# Nanobody substitutions against an addiction module antitoxin

The target is an addiction module antitoxin from Pseudomonadota.

Target sequence: MPELEWSPKARAELLALIEYIADENPDAAQHLKDDIEVKAAKLPEHPKLYREGRVAGTREMIVTANYIVVYKETDAAVRILNVIHAAMQWPPV

Starting nanobody, numbered sequentially like the target: QVQLAESGGGLVQPGGSLRLSCSASGGFSGIDVVGWYRQAPGKQRELVASIAFYLNNATNYADSVKGRFTISRDNVEKRVYLEMNNLKPEDTAVYYCNASGLEDDYWGQGTQVTVSS

Modelled complex:
């Protein structure tokens, strides 16, 4: 089975997002976290499911209207690189 | 329902400075990211700068404005600013404030910035 890897940066971005939303709306934060994890768990079996990303070699999984998970396929796995808001500059400078 | 108001646009000579301001009715409650966008005649709207509230006010800039523009947040006044220095004719555009949350997306009506001698 192909593996799913989360980069340290992507984990930090997910945590920051979930903590931010949870401060005012814990249920929305939990639903978003669960949705991201469920969708990401499917990527090893379907690594080309989502469109090619703005950075060459990556793809972008749309989670909500405004949140995107950036990932790439590796030799043995799918690696989650970032969790970004669609209104943010991507790629960063 | 959030209403955004931009101000601070105008006519300025090359090399000049302007400070744009964006305010939101009821403050920025429920907003994760504020961005400044611009649209020049005949061109697509482009992101200029953003500030990510959910990432401890981390900022990002388009390459074309980096080092010249600064986005910042004032929590006391409930405003987001775009400080524009060393303005060039190619910065001429209508500038829009965008405020985005989890699903919500709000736009201001825009403020004109014109850089001309």
């Amino acid at each position: 089975m192909p593996e799913l890897e989360w980069s340290p940066k992507a984990r930090a971005e997910l945590l920051a997002l979930i903590e931010y939303i949870a401060d005012e709306n814990p249920d929305a934060a939990q639903h978003l976290k669960d949705d991201i994890e469920v969708k990401a768990a499917k990527l090893p079996e379907h690594p080309k499911l989502y469109r090619e990303g703005r950075v060459a070699g990556t793809r972008e999984m749309i989670v909500t209207a405004n949140y995107i998970v950036v990932y790439k396929e590796t030799d043995a796995a799918v690696r989650i690189l970032n969790v970004i808001h669609a209104a943010m500059q991507w790629p960063p400078v | 329902q959030v209403q955004l108001a931009e101000s601070g646009g105008g006519l300025v000579q090359p090399g000049g400075s302007l400070r744009l301001s964006c305010s939101a009715s009821g403050g920025f409650s429920g907003i994760d990211v504020v961005g400044w966008y611009r649209q020049a005649p005949g061109k697509q709207r482009e992101l200029v700068a953003s500030i990510a509230f959910y990432l401890n006010n981390a900022t990002n800039y388009a390459d074309s404005v980096k080092g010249r523009f600064t986005i910042s947040r004032d929590n006391v006044e409930k405003r987001v600013y775009l400080e524009m220095n060393n303005l060039k004719p190619e910065d001429t555009a209508v500038y829009y404030c965008n405020a985005s949350g989890l699903e919500d997306d709000y736009w201001g009506q825009g403020t004109q910035v014109t850089v001309s001698s």

All structures and outcomes here are predicted by computation, and none is measured.

## Step 1: Val33Leu, Tyr54Leu, Gly101Thr and Glu103Phe

In the starting binder, Val33 of CDR1 rests against the target's His85, Ala87 and Met88. Tyr54 of CDR2 lies among target Leu17, Tyr20, Tyr67, His85 and Met88, hydrogen-bonding to the His85 backbone. In CDR3, the Gly101 backbone bonds to target Asn66 and His85, and Glu103 to the Ala65 backbone.

Replacing all four is predicted to diminish binding, so the starting design remains the parent, the best so far. The variant has no reliable placement on the target. Losing the well-connected Tyr54 ring is a plausible cause, though any of the substitutions could contribute.

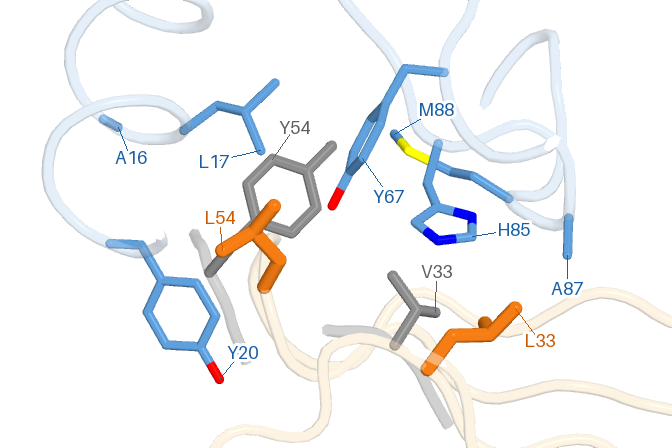
Tyr54Leu and Val33Leu near target Tyr20, Tyr67, His85 and Met88, with old side chains gray, new ones orange and target residues blue. These views use one predicted model apiece and draw its polar contacts as dashes; the text counts only contacts that most of the models share.

## Step 2: Asp32Tyr and Val33Ser

The binder's Asp32 touches target Tyr20 and Tyr67, hydrogen-bonding to the latter, while Val33 meets His85, Ala87 and Met88.

This pair is predicted to bind worse and is dropped. Its position on the target is uncertain. A bulky ring may crowd the target's tyrosines, or a polar hydroxyl may suit position 33 poorly.

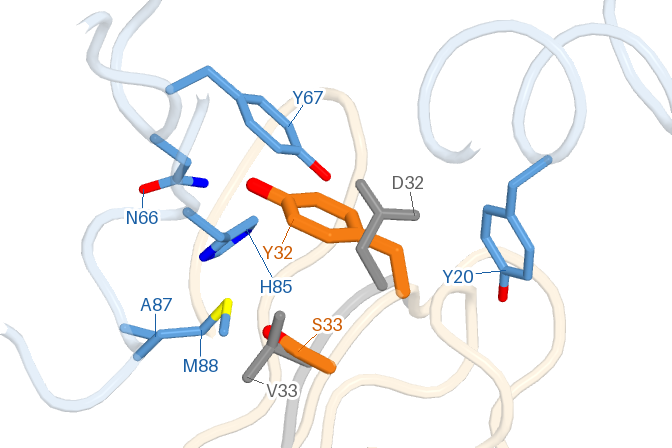
Asp32Tyr and Val33Ser laid onto the parent's pose, near target Tyr20, Tyr67 and His85.

## Step 3: Glu103Asp

The binder's Glu103, bonded to the backbone of target Ala65, is shortened by one methylene.

Predicted binding is essentially unchanged, and the parent stays. Asp103 makes the same hydrogen bond, which suggests that reach matters little here. Framework Leu47 loses contact with target Gln89 at no apparent cost.

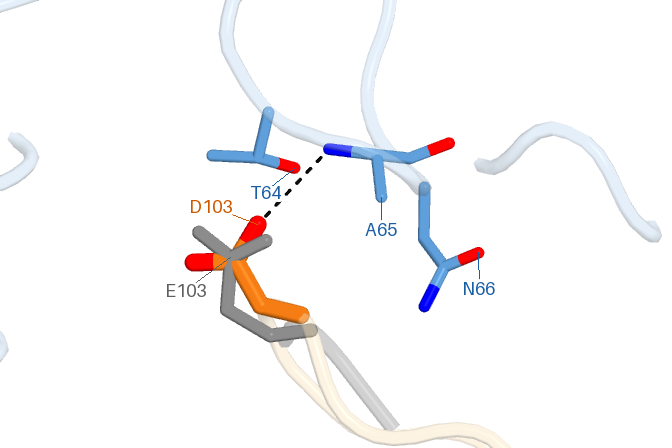
Glu103Asp beside target Thr64, Ala65 and Asn66.

## Step 4: Tyr54Thr and Gly101Asn

The binder's Tyr54 spans the target from helical Leu17 and Tyr20 to Tyr67 and His85 on the strands. Gly101 bonds through its backbone to Asn66 and His85.

The modelled interaction gets weaker, and neither substitution is kept. No dependable pose emerges. Threonine is probably too short to cover what the ring covers, although Asn101 may share the blame.

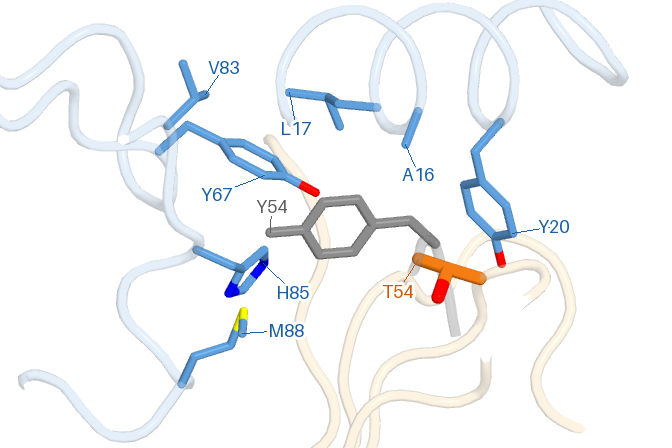
Tyr54Thr laid onto the parent's pose, among target Leu17, Tyr20, Tyr67 and His85.

## Step 5: Asp105Asn

The binder's Asp105, in CDR3, has no consistent contact with the target. Asparagine preserves its shape and removes its charge.

The substitution is predicted to boost binding, and this variant becomes the parent. Asn105 hydrogen-bonds to target Asn66. Nearby, binder Ser100 bonds to His85, and Leu102 gains contact with Ile21 and a backbone-to-backbone bond with Asn66, while Tyr54 and Leu55 leave Met88. A neutral group able to donate a hydrogen bond seems to help CDR3 settle against the target loop.

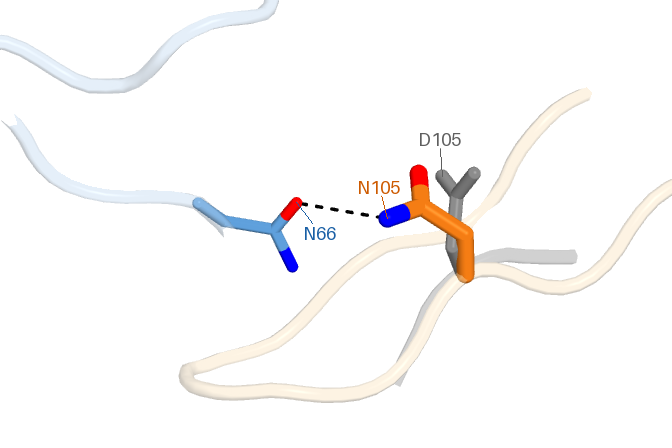
Asp105Asn beside target Asn66.

## Step 6: Gly30Arg and Leu102Tyr

The binder's Gly30, in CDR1, only grazes target Glu24. Leu102 nestles against Ile21 and Tyr67, with its backbone bonded to Thr64 and Asn66.

Predicted binding is sharply reduced, so the parent stands. The variant cannot be placed with confidence, leaving no evidence of an Arg30 salt bridge to Glu24. Tyrosine may be too large for the leucine's site, or CDR1 may need the flexibility of glycine.

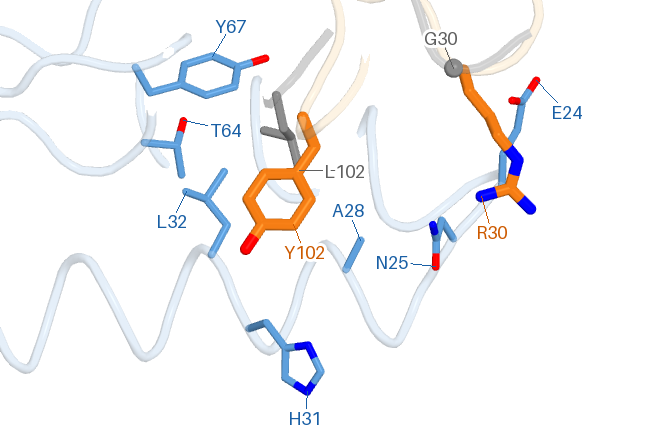
Leu102Tyr and Gly30Arg with target Glu24, Leu32, Thr64 and Tyr67.

## Step 7: Leu102Ser

Here only the binder's Leu102 changes, exchanging the side chain that meets target Ile21 and Tyr67 for a small polar one.

The variant is predicted to bind worse and is set aside. It finds no well-defined pose. Serine could in principle make the same backbone bonds, so the leucine's hydrophobic fit probably matters in its own right.

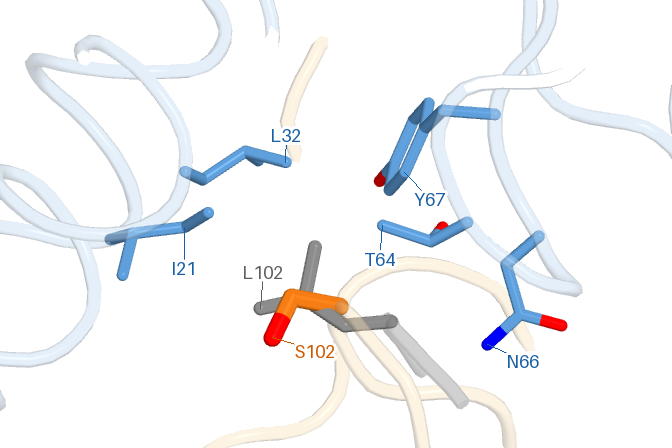
Leu102Ser among target Ile21, Leu32, Thr64 and Tyr67.

## Step 8: Asn105Thr

The binder's Asn105 hydrogen-bonds to target Asn66, and threonine offers a hydroxyl in place of its amide.

The modelled interaction holds about level, and Asn105 is retained. Thr105 also bonds to Asn66, suggesting that either small, neutral polar group serves. Elsewhere, binder Gly30 bonds to Glu24 and Tyr54 and Leu55 regain Met88, while Asn60 loses Gln89 and Ser100 loses its His85 bond.

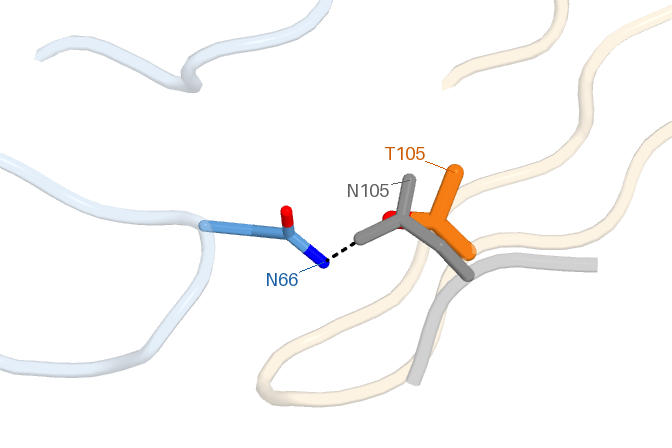
Asn105Thr beside target Asn66.

## Step 9: Ala52Gln and Tyr54Arg

In the binder's CDR2, Ala52 touches target Met88, and Tyr54 lies against Leu17, Tyr20, Tyr67 and His85.

Together these substitutions are predicted to diminish binding greatly, and both are discarded. No trustworthy pose remains to inspect. Arginine would bring a charge into a largely hydrophobic, aromatic patch, and glutamine might crowd Met88.

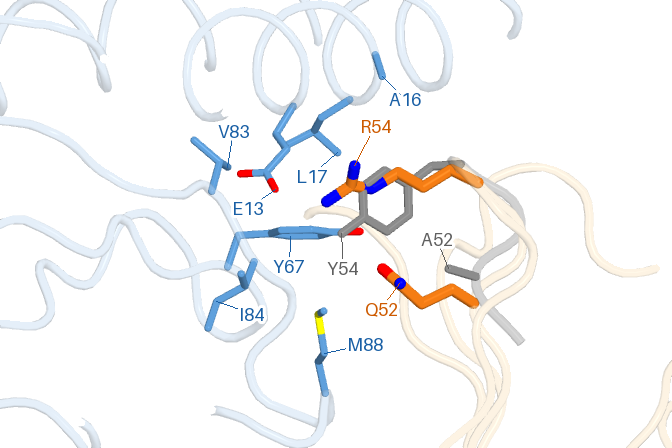
Tyr54Arg and Ala52Gln near target Leu17, Tyr67 and Met88.

## Step 10: Gly101Arg and Glu103Asp

In the parent, the Gly101 backbone bonds to target Asn66. Glu103 leans on Thr64 and Ala65 and bonds to the Ala65 backbone.

Predicted binding is greatly improved, and both substitutions pass into the new parent. Asp103 touches and hydrogen-bonds to Thr64, but Arg101 has no persistent target contact. Binder Leu47, Ser50 and Asn60 engage Ala87, while Val33 leaves it, Asn60 leaves Gln89 and Leu102 loses its Thr64 bond.

Glu103Asp made little difference on an earlier parent, which hints at a role for Arg101 without isolating it. The contacts do not explain a gain this large.

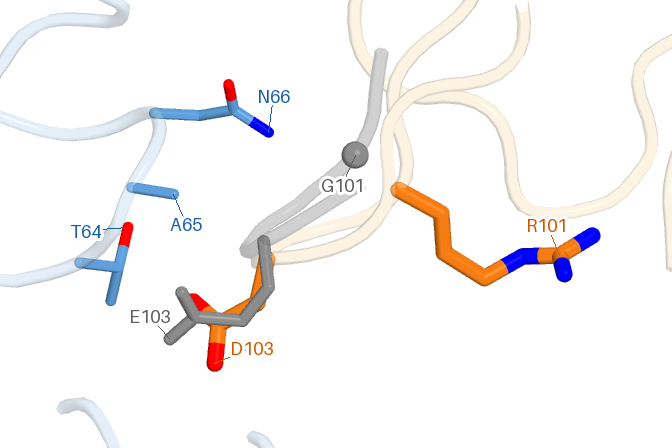
Glu103Asp and Gly101Arg beside target Thr64, Ala65 and Asn66.

## Step 11: Tyr54Lys

The binder's Tyr54 contacts target Leu17, Tyr20, Tyr67 and His85 and bonds to the His85 backbone. Lysine is long, flexible and charged.

The modelled interaction gets much weaker, so tyrosine stays. Lys54 reaches only Tyr20, and the pose shifts. Binder Gly30 and Asp32 bond to Tyr20 and Val33 meets Met88, but Phe53 loses Tyr20 and Asp103 loses its Thr64 bond. This single substitution suggests that a broad ring at position 54 anchors the interface in a way a narrow chain cannot.

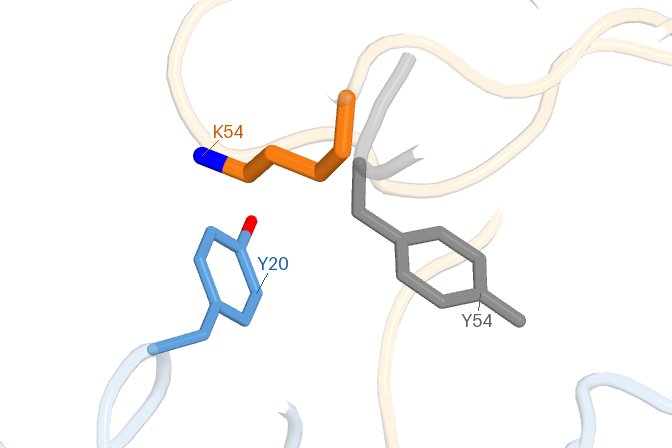
Tyr54Lys beside target Tyr20, with the parent laid onto the new pose.

## Step 12: Ser29Gly, Tyr54Ser, Leu55Ile and Thr59Ser

The binder's Ser29, in CDR1, hydrogen-bonds to target Glu24. In CDR2, Tyr54 covers the patch around Tyr20 and Tyr67, while Leu55 and Thr59 brush Ala16 and Met88, respectively.

The combination is predicted to bind far worse and goes no further. Its pose is unresolved. Removing the Tyr54 ring is the likeliest cause given step 11, but the other changes are not tested separately.

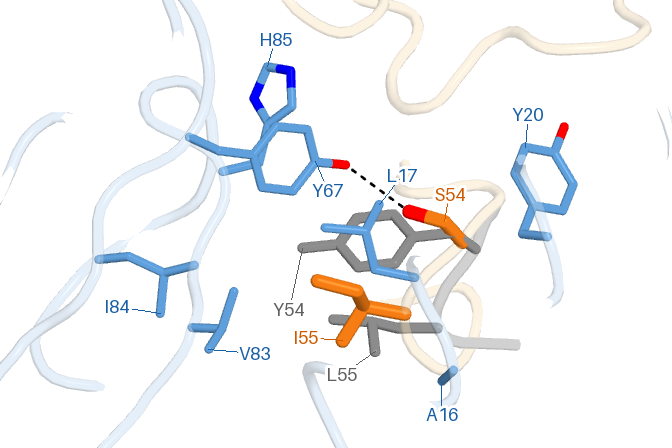
Tyr54Ser and Leu55Ile near target Ala16, Leu17, Tyr20 and Tyr67.

## Step 13: Val33Ile and Thr59Ile

The binder's Val33 sits against target His85, and Thr59 makes only glancing contact with Met88. Both become the larger isoleucine.

Predicted binding is heavily reduced, and the parent is kept. No convincing complex forms. Position 33 may lack room for another carbon, as the leucine in step 1 also hints, though neither step isolates it.

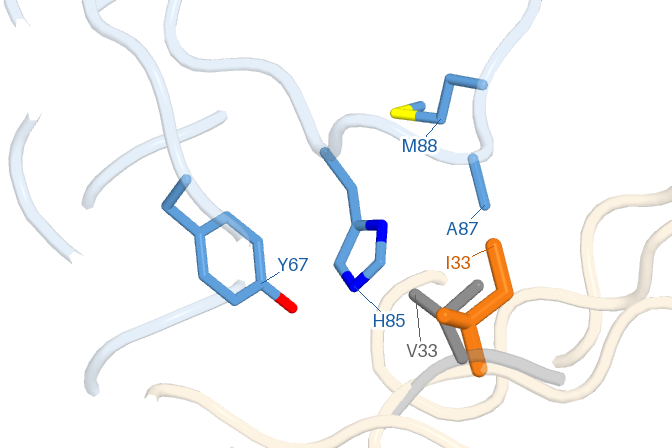
Val33Ile near target Tyr67, His85, Ala87 and Met88.

## Step 14: Asp32Leu, Val33Ala, Tyr54Trp and Asp103Glu

The binder's Asp32 touches target Tyr20 and bonds to Tyr67, and Val33 meets His85. Tyr54 contacts Leu17, Tyr20, Tyr67 and His85, and Asp103 bonds to Thr64.

This variant is predicted to bind better and takes over as parent. Trp54 retains Leu17, Tyr20 and Tyr67, extends along the helix to Glu13 and Ala16, and hydrogen-bonds to Tyr67 instead of His85. The binder's Leu32 joins it against Leu17, Tyr20 and Tyr67, while Ala33 just skims Tyr67, His85 and Met88. Restored Glu103 touches Thr64 and bonds to the Ala65 backbone, and binder Leu47 and Ser50 move from Ala87 to Met88.

Fuller hydrophobic coverage of the helix is a reasonable explanation, but the credit belongs to the set as a whole.

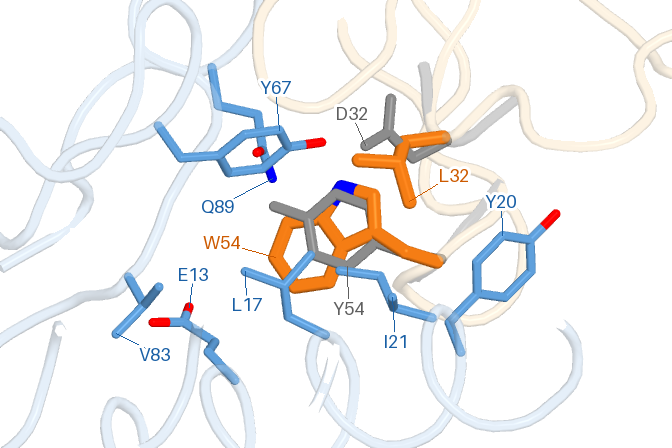
Tyr54Trp and Asp32Leu near target Glu13, Leu17, Tyr20 and Tyr67.

## Step 15: Glu103Ser

The binder's Glu103 rests on target Thr64 and bonds to the Ala65 backbone. Serine removes its charge and most of its length.

Predicted binding is about the same, and the parent keeps glutamate. Ser103 preserves the Ala65 bond without the Thr64 contact, and binder Ser29 gains a bond to Glu24. A negative charge appears dispensable here.

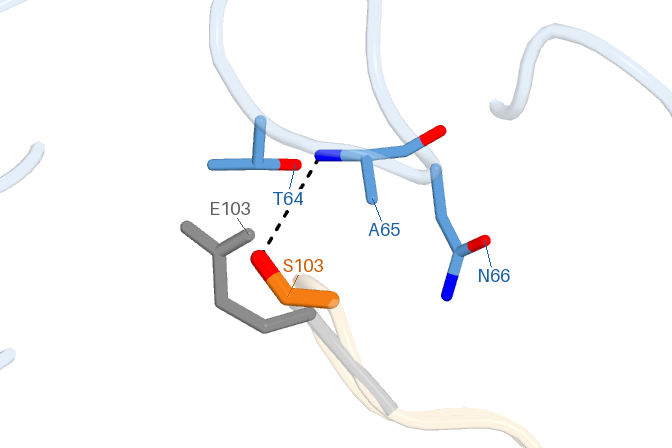
Glu103Ser beside target Thr64, Ala65 and Asn66.

## Step 16: Gly35Met

The binder's Gly35, at the end of CDR1, lies just within reach of target Met88.

Methionine here is predicted to diminish binding severely and is not adopted. Met35 contacts His85, binder Ala52 meets Met88 and Ser29 bonds to Glu24. However, Ser50 loses its bond to the Met88 backbone, and Asn98 loses its contact with Met88. The added side chain probably intrudes on space that glycine leaves for the target's methionine.

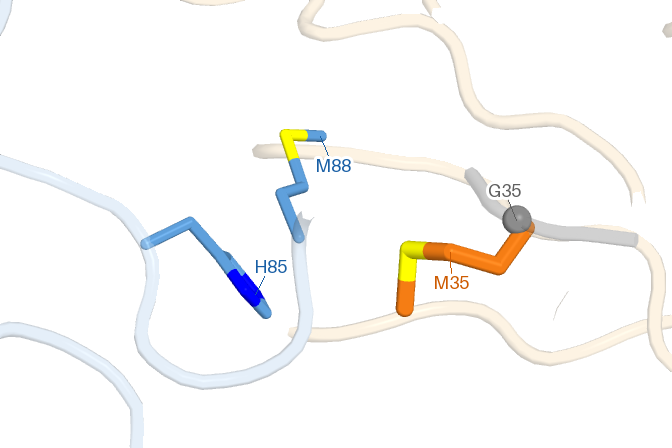
Gly35Met beside target His85 and Met88.

## Step 17: Trp54Lys and Glu103Asp

The binder's Trp54 covers target Glu13, Ala16, Leu17, Tyr20 and Tyr67 and bonds to Tyr67. Glu103 contacts Thr64 and the Ala65 backbone.

The modelled interaction gets far weaker, leaving the parent in place. The variant has no credible pose. Since aspartate at 103 is tolerated earlier and lysine at 54 is not, loss of the aromatic ring is the probable cause.

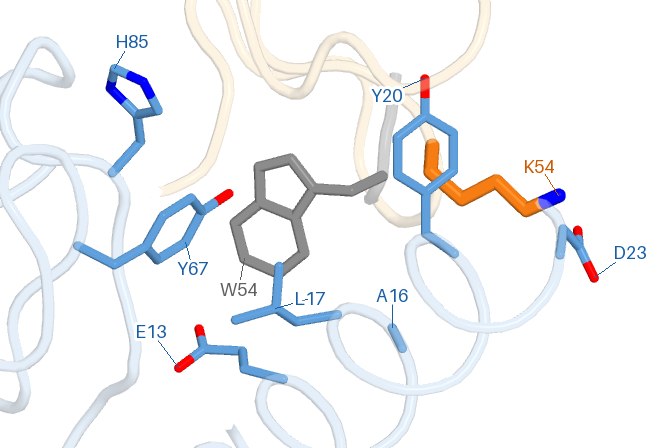
Trp54Lys near target Glu13, Leu17, Tyr20 and Tyr67.

## The best design and what the predictions favor

The best design comes from step 14 and differs from the start by Asp32Leu, Val33Ala, Tyr54Trp, Gly101Arg and Asp105Asn. It is predicted to bind far better than the starting nanobody, with a confidently modelled interface.

Final sequence: QVQLAESGGGLVQPGGSLRLSCSASGGFSGILAVGWYRQAPGKQRELVASIAFWLNNATNYADSVKGRFTISRDNVEKRVYLEMNNLKPEDTAVYYCNASRLEDNYWGQGTQVTVSS

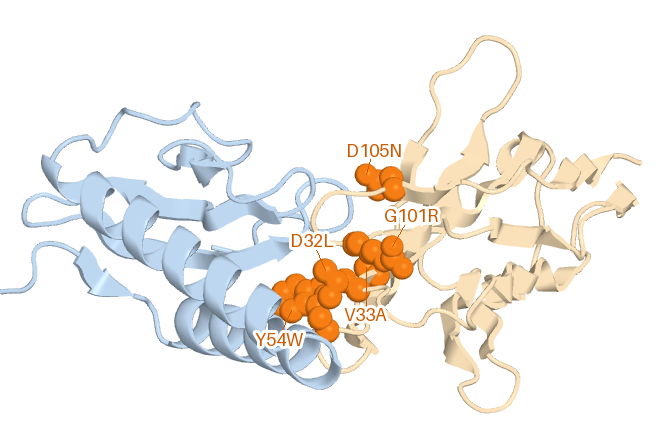
The whole final complex, with the target pale blue, the binder pale orange and side chains that differ from the start as orange spheres.

The predictions favor hydrophobic coverage of target Leu17, Tyr20 and Tyr67. That means a large aromatic residue at binder position 54, accompanied in the best design by Leu32 and Phe53. Every variant with a non-aromatic residue at 54 is predicted to bind worse. They also favor leucine at binder position 102, where it meets the target's Ile21, Leu32, Thr64 and Tyr67, over a small polar residue and possibly over a bulkier one.

Along the target loop from Thr64 to Asn66, the preference is for hydrogen bonds, many of them from the CDR3 backbone. Binder position 105 suits neutral asparagine or threonine over aspartate, while 103 accepts glutamate, aspartate or serine. Arg101 is worth retaining, although it arrives in a pair and ends with only a backbone bond to Asn66.

Near target His85 and Met88, the predictions favor leaving room. Glycine at binder position 35 appears to let Leu47, Ser50 and Asn98 gather around Met88. Adding bulk at 35 is best avoided, and on less direct evidence so is anything larger than valine at 33.